Q: A phenylalanine sits amid the binding site on TusB, a sulfurtransferase complex subunit from Alkalimarinus. The target sequence is: MTTLHILNRSPKQPQPASQCARFYSNNDSVLLIEDAVYYATSATYQRLLNPFQLRKNQPTPTVYALVEDLEARGLASLIHSDIKPISYDQFVDLTVTHDKTSSWY

The starting design, a 68-residue minibinder, is: SEREREKIEALFEKIMKKLEKKKQKLLDEAAKSGSYNSPEYRAEIEADFSQLIAIFERRFEARLKALS

Backbone model:
């Protein structure tokens, strides 16, 4: 069973990302939307990764960020190389291909 | 334009049909399982999909407003 984890709160509100990391399993994905796309920048990405790195043998999470939200905030040129920017259509495809979706807010 | 509105509305209908089909598939699978056939688990499925649908709805409305 695979879960798509959706985060929408900025790094200033880190509890949703911490909860996401607690329930993240291998083959899950993280999608950053709205203010959570601030995690996608090279300067801030480590703050997203920190709670995942507390777990033994946890692989680096697969992380997507919605292009529309990155562009609205002027972040498109600042994205960390490990972040996968995606379109709205690709967002829909992610929801269909994962077994379930969990929103952390 | 009316043509752009029709394209956005058609995309939204297609998305909602896919989400409803997936929700119903999960509910059907839960109904067949002894371990997951519970009102609590079905309520979780409904709540997860309601939140996802709300995300798509507010984004769809924003796209329509951008046309006016």
């Amino acid at each position: 069973m695979t879960t798509l984890h959706i985060l929408n709160r900025s790094p200033k509100q880190p509890q949703p990302a911490s909860q996401c990391a607690r329930f993240y399993s291998n083959n899950d994905s993280v999608l950053l939307i709205e203010d959570a796309v601030y995690y996608a920048t090279s300067a801030t990405y480590q703050r997203l990764l920190n709670p995942f790195q507390l777990r033994k043998n946890q692989p680096t999470p697969t992380v997507y960020a919605l292009v529309e939200d990155l562009e609205a905030r002027g972040l498109a040129s600042l994205i960390h190389s490990d972040i996968k920017p995606i379109s709205y259509d690709q967002f829909v495809d992610l929801t269909v291909t994962h077994d379930k979706t969990s929103s952390w807010y | 334009s009316e043509r752009e509105r029709e394209k956005i509305e058609a995309l939204f209908e297609k998305i909602m049909k896919k989400l409803e089909k997936k929700k119903q598939k999960l509910l059907d699978e839960a109904a067949k399982s002894g371990s997951y056939n519970s009102p609590e688990y079905r309520a979780e499925i409904e709540a997860d999909f309601s939140q996802l649908i709300a995300i798509f709805e507010r984004r769809f409305e924003a796209r329509l407003k951008a046309l006016s």

How do they meet?

A: All structures and binding changes here are computed predictions, not measurements. That phenylalanine, target Phe91, touches Leu52, Ile55 and Phe56 on the binder's second helix, while binder Arg58 and Arg59 pair with nearby acidic residues. The binder's first helix lies against target Val92 and Val96. Each mutant is compared with the parent sequence, meaning the best design so far.

Q: Is Ile15Val with Phe56Leu bad news for binding?

A: Neither good nor bad, as predicted. Val15, on the first helix, still touches target Val92. Leu56 keeps target Tyr88 and Phe91 but loses Val92 and Thr95. New contacts elsewhere, including binder Leu19 against target Thr95, may compensate. The parent sequence stays.

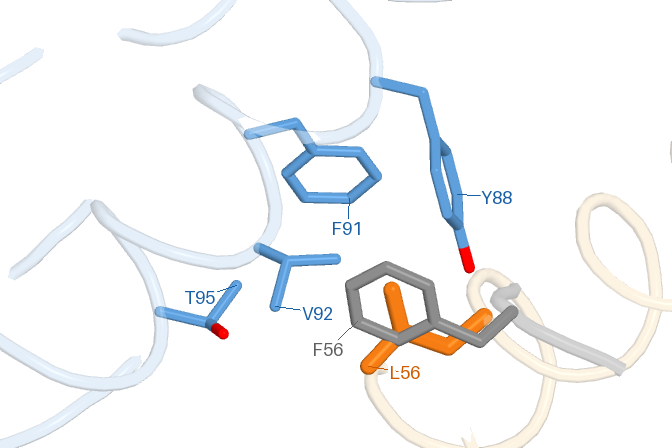
Phe56Leu beside target Tyr88, Phe91, Val92 and Thr95, with the old side chain gray, the new one orange and target residues blue. Dashes in these pictures mark polar contacts in a single prediction; the text counts only contacts that most of the models share.

Q: True or false: the Lys22Ser, Arg58Leu mutant binds about as well as the parent sequence?

A: False; it is predicted to bind worse. In the parent, Lys22 on the first helix hydrogen-bonds to the target backbone at Val96 and His98, and Arg58 forms a salt bridge with target Glu34. Serine is short and leucine uncharged, but the mutant cannot be placed reliably, so the cause is uncertain.

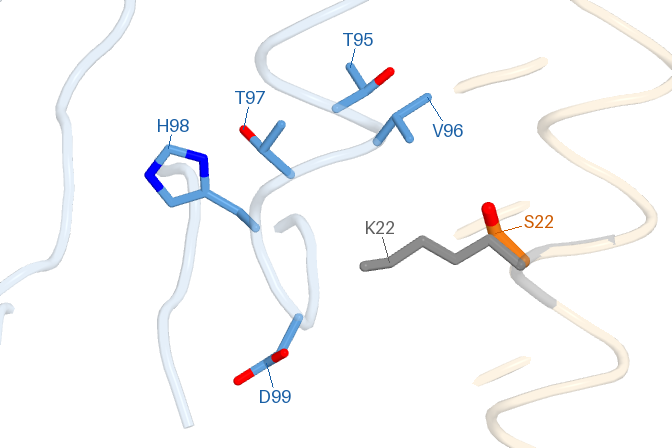
Lys22Ser, overlaid on the parent's pose, near target Val96, His98 and Asp99.

Q: Is Phe56Ile alone an improvement?

A: No, a predicted step backward. Binder Phe56 lies against target Tyr88, Phe91, Val92 and Thr95. No dependable structure emerges for the mutant, but isoleucine, branched close to the backbone, probably fits this patch less well than phenylalanine or leucine.

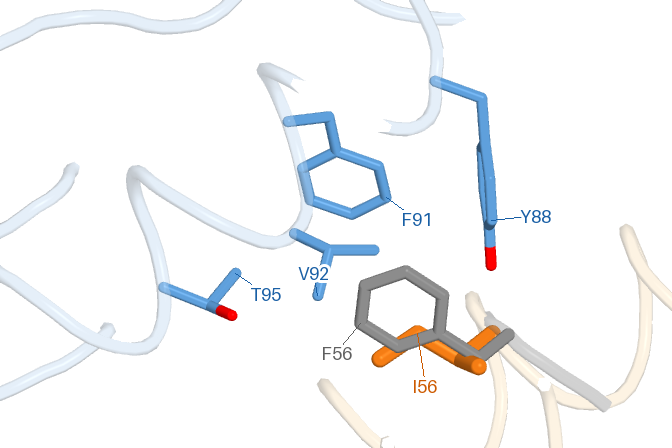
Phe56Ile with target Tyr88, Phe91, Val92 and Thr95.

Q: Could Lys22Ser with Arg58His cost the binder some grip?

A: Yes, the modelled grip loosens. The mutant's contacts are unresolved, though histidine, shorter and mostly neutral, seems a poor substitute for arginine opposite target Glu34. Lys22Ser is present again, so the effects cannot be separated.

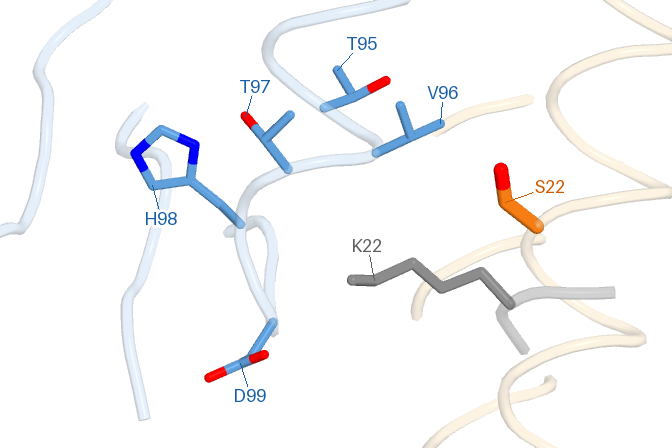
Lys22Ser beside the target stretch from Thr95 to Asp99.

Q: What happens to binding with Leu52Val and Ile55Lys?

A: Predicted binding decreases. Binder Leu52 rests on target Phe91, Thr95 and Thr101, and binder Ile55 on target Ile6, Ile33 and Phe91. Burying lysine's charge among those oily side chains is a plausible cost, though there is no trustworthy pose to confirm it.

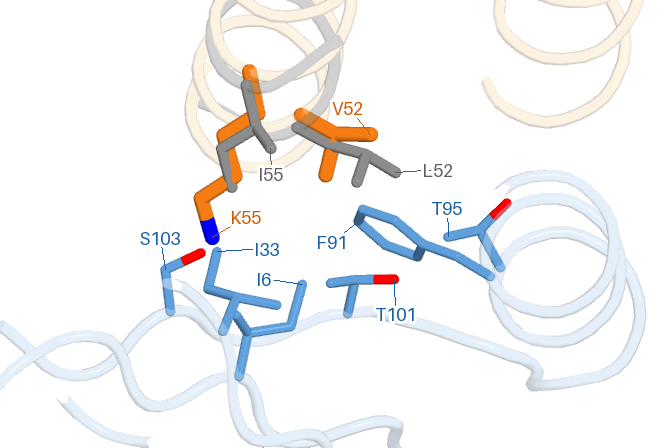
Leu52Val and Ile55Lys, overlaid on the parent's pose, with target Ile6, Ile33, Phe91 and Thr101.

Q: Is binding gained or reduced with Arg58Ile and Arg59Leu?

A: Neither; it is computed to be about unchanged. The arginines' salt bridges to target Glu34, Glu68 and Asp69 disappear, and Ile58 only grazes Glu34. Leu59, however, nestles against target Ile33, Glu34, Leu66, Tyr88 and Phe91, so nonpolar packing may offset the lost charge pairs. Neither mutation is kept.

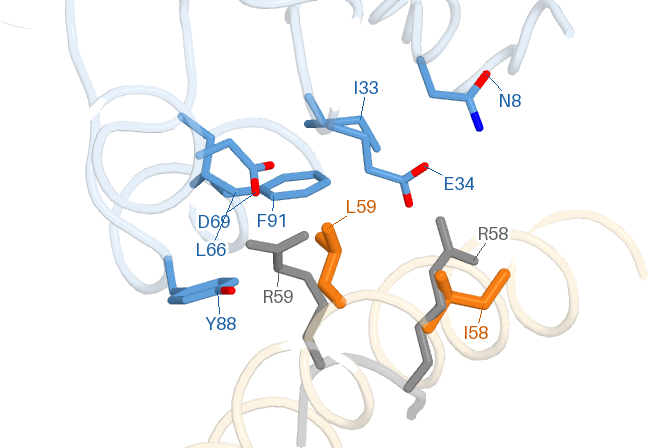
Arg58Ile and Arg59Leu with target Ile33, Glu34, Leu66 and Tyr88.

Q: Is Ile15Trp bad news for binding?

A: No, the prediction is good news. Ile15 touches only target Val92. Tryptophan keeps that contact, reaches target Tyr88 and hydrogen-bonds to target Asp89. Its broad ring with an NH donor seems well suited to a hydrophobic patch with an acidic edge. Binder Arg63 also gains a salt bridge to target Glu68. Trp15 joins the parent sequence.

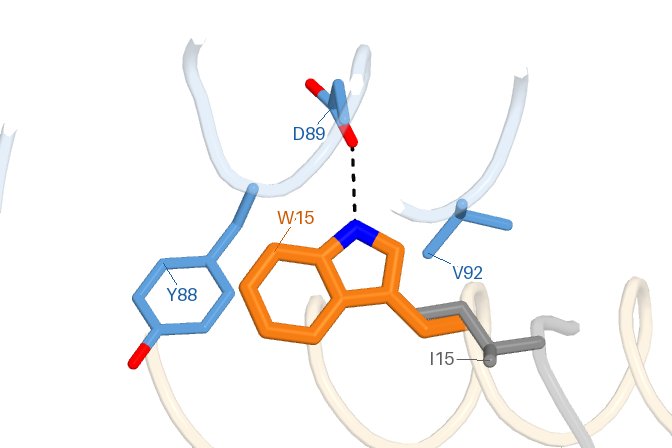
Ile15Trp with target Tyr88, Asp89 and Val92.

Q: True or false: Lys14Asn with Leu52Ala leaves binding about equal?

A: False; the mutant is expected to bind worse, and its placement is uncertain. Asparagine cannot reproduce the salt bridge from binder Lys14 to target Asp89, and alanine probably leaves a gap over target Phe91 and Thr101. Either could matter.

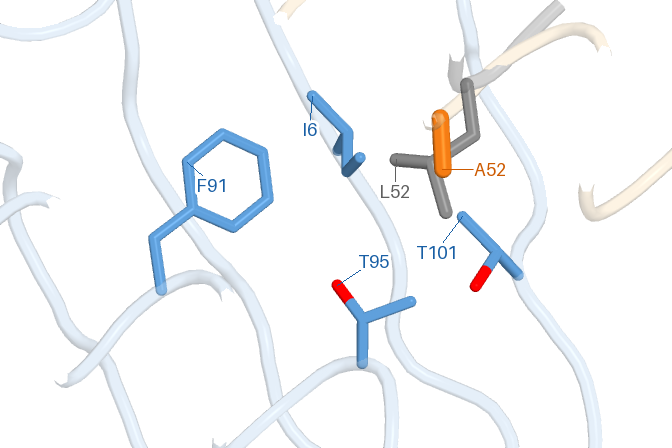
Leu52Ala with target Ile6, Phe91, Thr95 and Thr101.

Q: Does Ile55Asn with Arg58Gln improve on the parent sequence?

A: No, it is a large step backward in the predictions. Asparagine would put a polar amide against target Ile6, Ile33 and Phe91, while glutamine removes the charge facing target Glu34. That reasoning rests on the parent's contacts, as the mutant has no convincing bound structure.

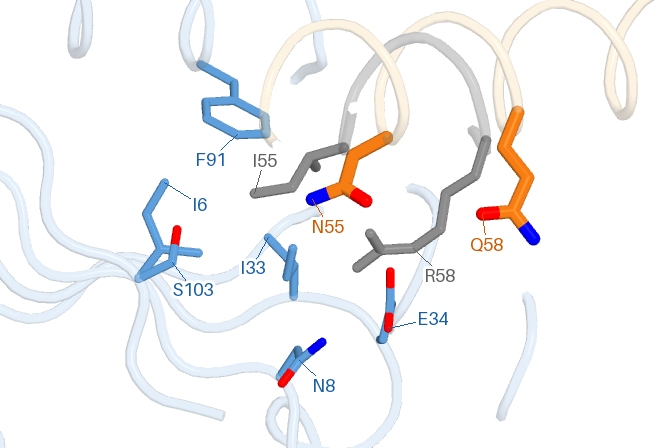
Ile55Asn and Arg58Gln with target Ile6, Ile33, Glu34 and Phe91.

Q: Could Gln51Asp with Arg59His loosen the grip?

A: No, the predicted grip tightens. Gln51 only brushes target Ser103 and Tyr105, whereas Asp51 settles against Ser103. His59 gives up arginine's salt bridges, in this parent to target Glu34 and Asp69, but hydrogen-bonds to Glu34 and keeps the hydrogen bond and packing with target Tyr88. Binder Asp48 also pairs with target Lys100. The shorter side chains may fit more snugly, and both carry forward.

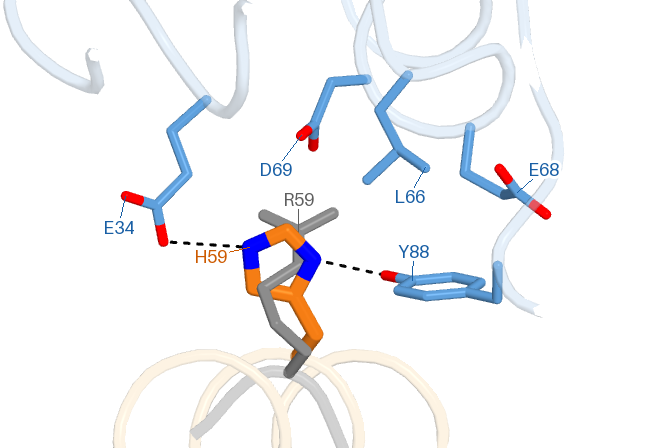
Arg59His with target Glu34, Asp69 and Tyr88.

Q: Suppose Lys18Arg and Leu52Val go in together. What happens?

A: Computed binding increases, and both are kept. Arg18, on the first helix, retains lysine's contact with target Val92 and adds a salt bridge to target Asp93, a possible source of the gain. Val52 loses target Thr95 but still covers Phe91 and Thr101. Since valine is acceptable here, Ile55Lys looks the likelier culprit in their earlier pairing.

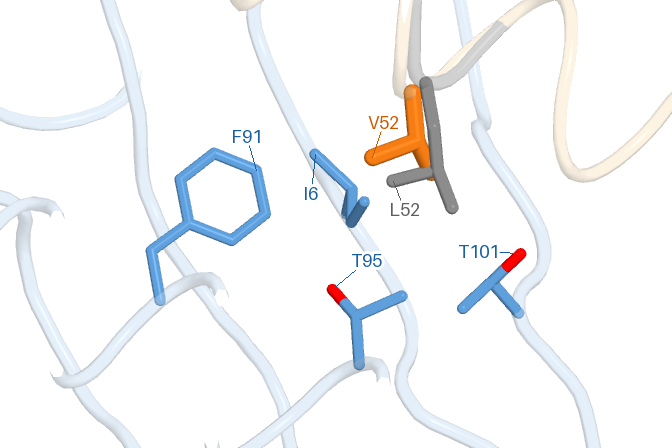
Leu52Val with target Phe91, Thr95 and Thr101.

Q: Is binding gained or reduced with Lys22Ala and Phe56Ile?

A: Greatly reduced, by prediction. Ala22 still touches target Val96 but cannot hydrogen-bond to its backbone. Ile56 keeps target Tyr88 while losing Phe91 and Val92, consistent with its poor showing alone. Binder His59 also loses its hydrogen bond to target Glu34.

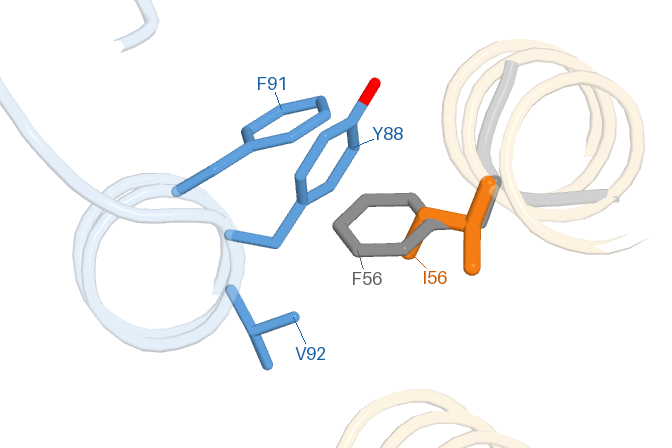
Phe56Ile with target Tyr88, Phe91 and Val92.

Q: Is Phe56Leu with Arg58Trp bad news?

A: Yes, for predicted binding it is. Leu56 keeps phenylalanine's partners, but Trp58 forfeits the salt bridge to target Glu34 and finds no lasting contact. Binder His59 also loses its hydrogen bonds to target Glu34 and Tyr88. Disruption of this polar cluster may explain the decline, though neither mutation is isolated.

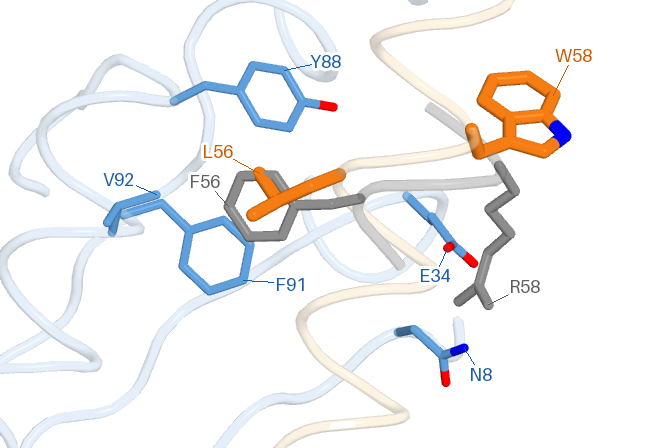
Phe56Leu and Arg58Trp with target Glu34, Tyr88, Phe91 and Val92.

Q: True or false: the Arg18Glu, Val52Phe mutant and the parent sequence bind about equally?

A: False; modelled binding is far worse, with no clear docking arrangement. Glutamate would face target Asp93 with a like charge, and phenylalanine may crowd the space valine occupies against target Phe91 and Thr101.

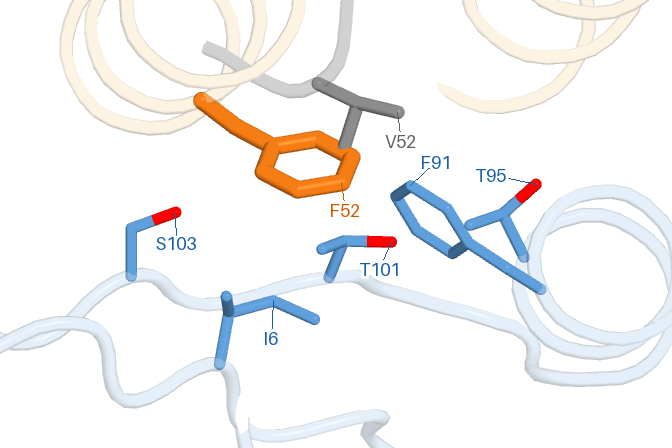
Val52Phe with target Ile6, Phe91, Thr95 and Thr101.

Q: Is Glu44Arg with Phe56Trp an improvement?

A: No, a major predicted setback. Glu44, on the second helix, pairs with target Lys100, which arginine would tend to repel. Tryptophan may also be too bulky against target Tyr88, Phe91 and Val92. Without a reliable structure, both remain inferences.

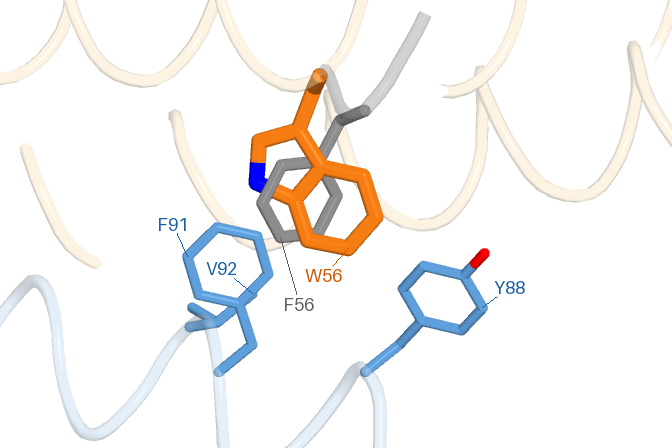
Phe56Trp with target Tyr88, Phe91 and Val92.

Q: Could Leu11Gln with Lys22Arg cost some grip?

A: No, the computed grip tightens. Binder position 11 has no stable target contact before or after. Arg22 keeps lysine's packing and backbone hydrogen bond at target Val96 and also reaches the backbone of target His98, plausibly because its broad tip offers more donors. Binder Phe49 gains contact with target Thr95. Both mutations enter the parent sequence.

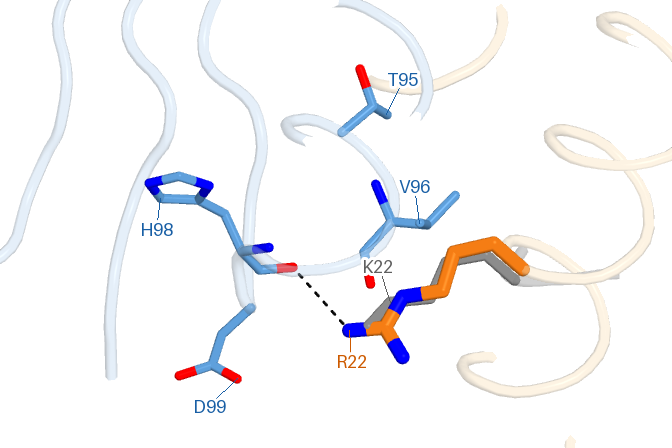
Lys22Arg with target Thr95, Val96, His98 and Asp99.

Q: What happens with Asp48Met and Val52His?

A: Predicted binding falls steeply. Binder Asp48 pairs with target Lys100 and touches Thr101. Methionine cannot make that salt bridge, and histidine brings a larger, polar ring toward target Phe91. Both could hurt, but the mutant's actual contacts are unclear.

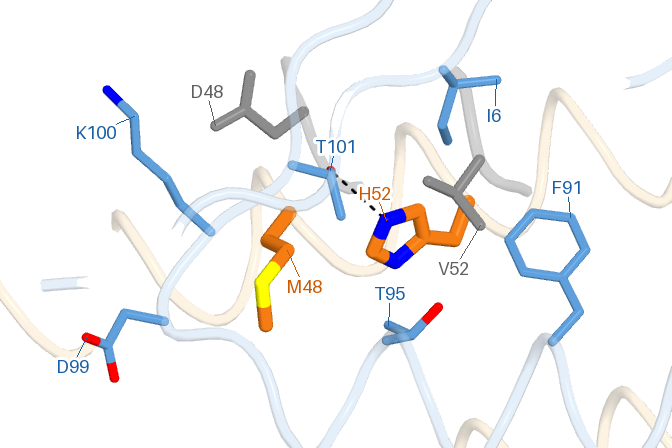
Asp48Met and Val52His with target Phe91, Lys100 and Thr101.

Q: Is binding gained or reduced with Arg22Gly?

A: Neither; it is predicted to stay about level, and the parent sequence stands. Glycine loses the hydrogen bonds to the target backbone and scarcely reaches Val96, while binder Arg18 replaces Lys14 as the partner of target Asp89. The contacts do not fully explain this tolerance, but those backbone bonds appear dispensable here.

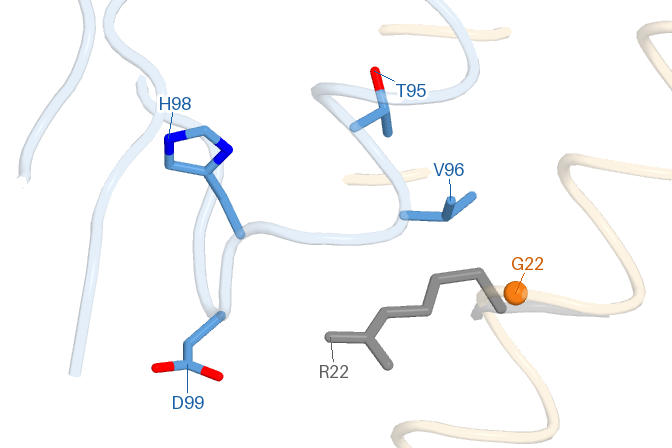
Arg22Gly with target Thr95, Val96, His98 and Asp99.

Q: Is Val52Asp bad news for binding?

A: Yes, very bad news in the predictions. Valine offers a nonpolar surface to target Phe91 and Thr101. The mutant yields no credible pose, but aspartate is similar in size, so the likely penalty is stripping water from its charge.

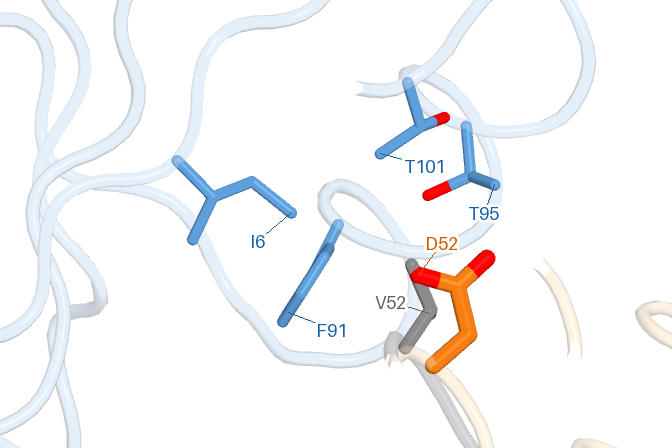
Val52Asp, overlaid on the parent's pose, with target Phe91, Thr95 and Thr101.

Q: Which design is best overall?

A: The one carrying Leu11Gln, Ile15Trp, Lys18Arg, Lys22Arg, Gln51Asp, Leu52Val and Arg59His. It is predicted to bind far better than the start, with a confidently modelled interface. Its sequence is: SEREREKIEAQFEKWMKRLEKRKQKLLDEAAKSGSYNSPEYRAEIEADFSDVIAIFERHFEARLKALS

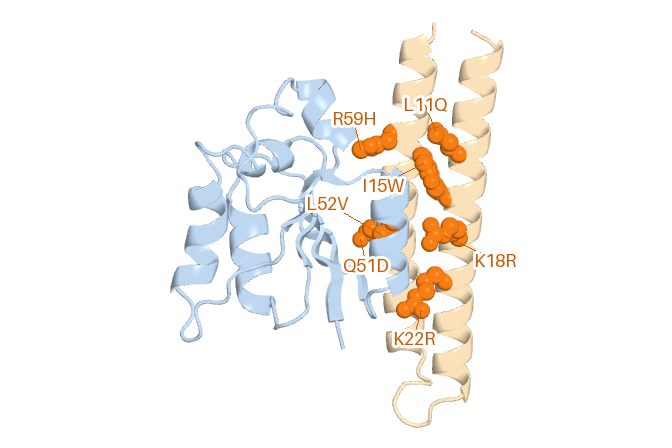
The whole final complex, with the target pale blue, the binder pale orange and side chains that differ from the start as orange spheres.

Q: What does this target want from a binder?

A: The predictions favor a hydrophobic core around target Phe91, built from valine or leucine at binder position 52, isoleucine at 55 and phenylalanine at 56. They also favor tryptophan at 15, spanning target Tyr88, Asp89 and Val92, the only gain traced to a single mutation.

Around that core, they favor complementary polar groups: binder Lys14 and Arg18 opposite target Asp89 and Asp93, binder Glu44 and Asp48 opposite target Lys100, and binder Arg58 and His59 by target Glu34. There is some latitude, since binder position 22 tolerates glycine, and isoleucine with leucine can stand in for the starting arginines at 58 and 59.

They most clearly disfavor aspartate at binder position 52 and isoleucine at 56. Paired mutations also suggest avoiding polar residues at 55, alanine or rings at 52, tryptophan at 56, charge reversals at 18 and 44, and losing Arg58 without compensating packing.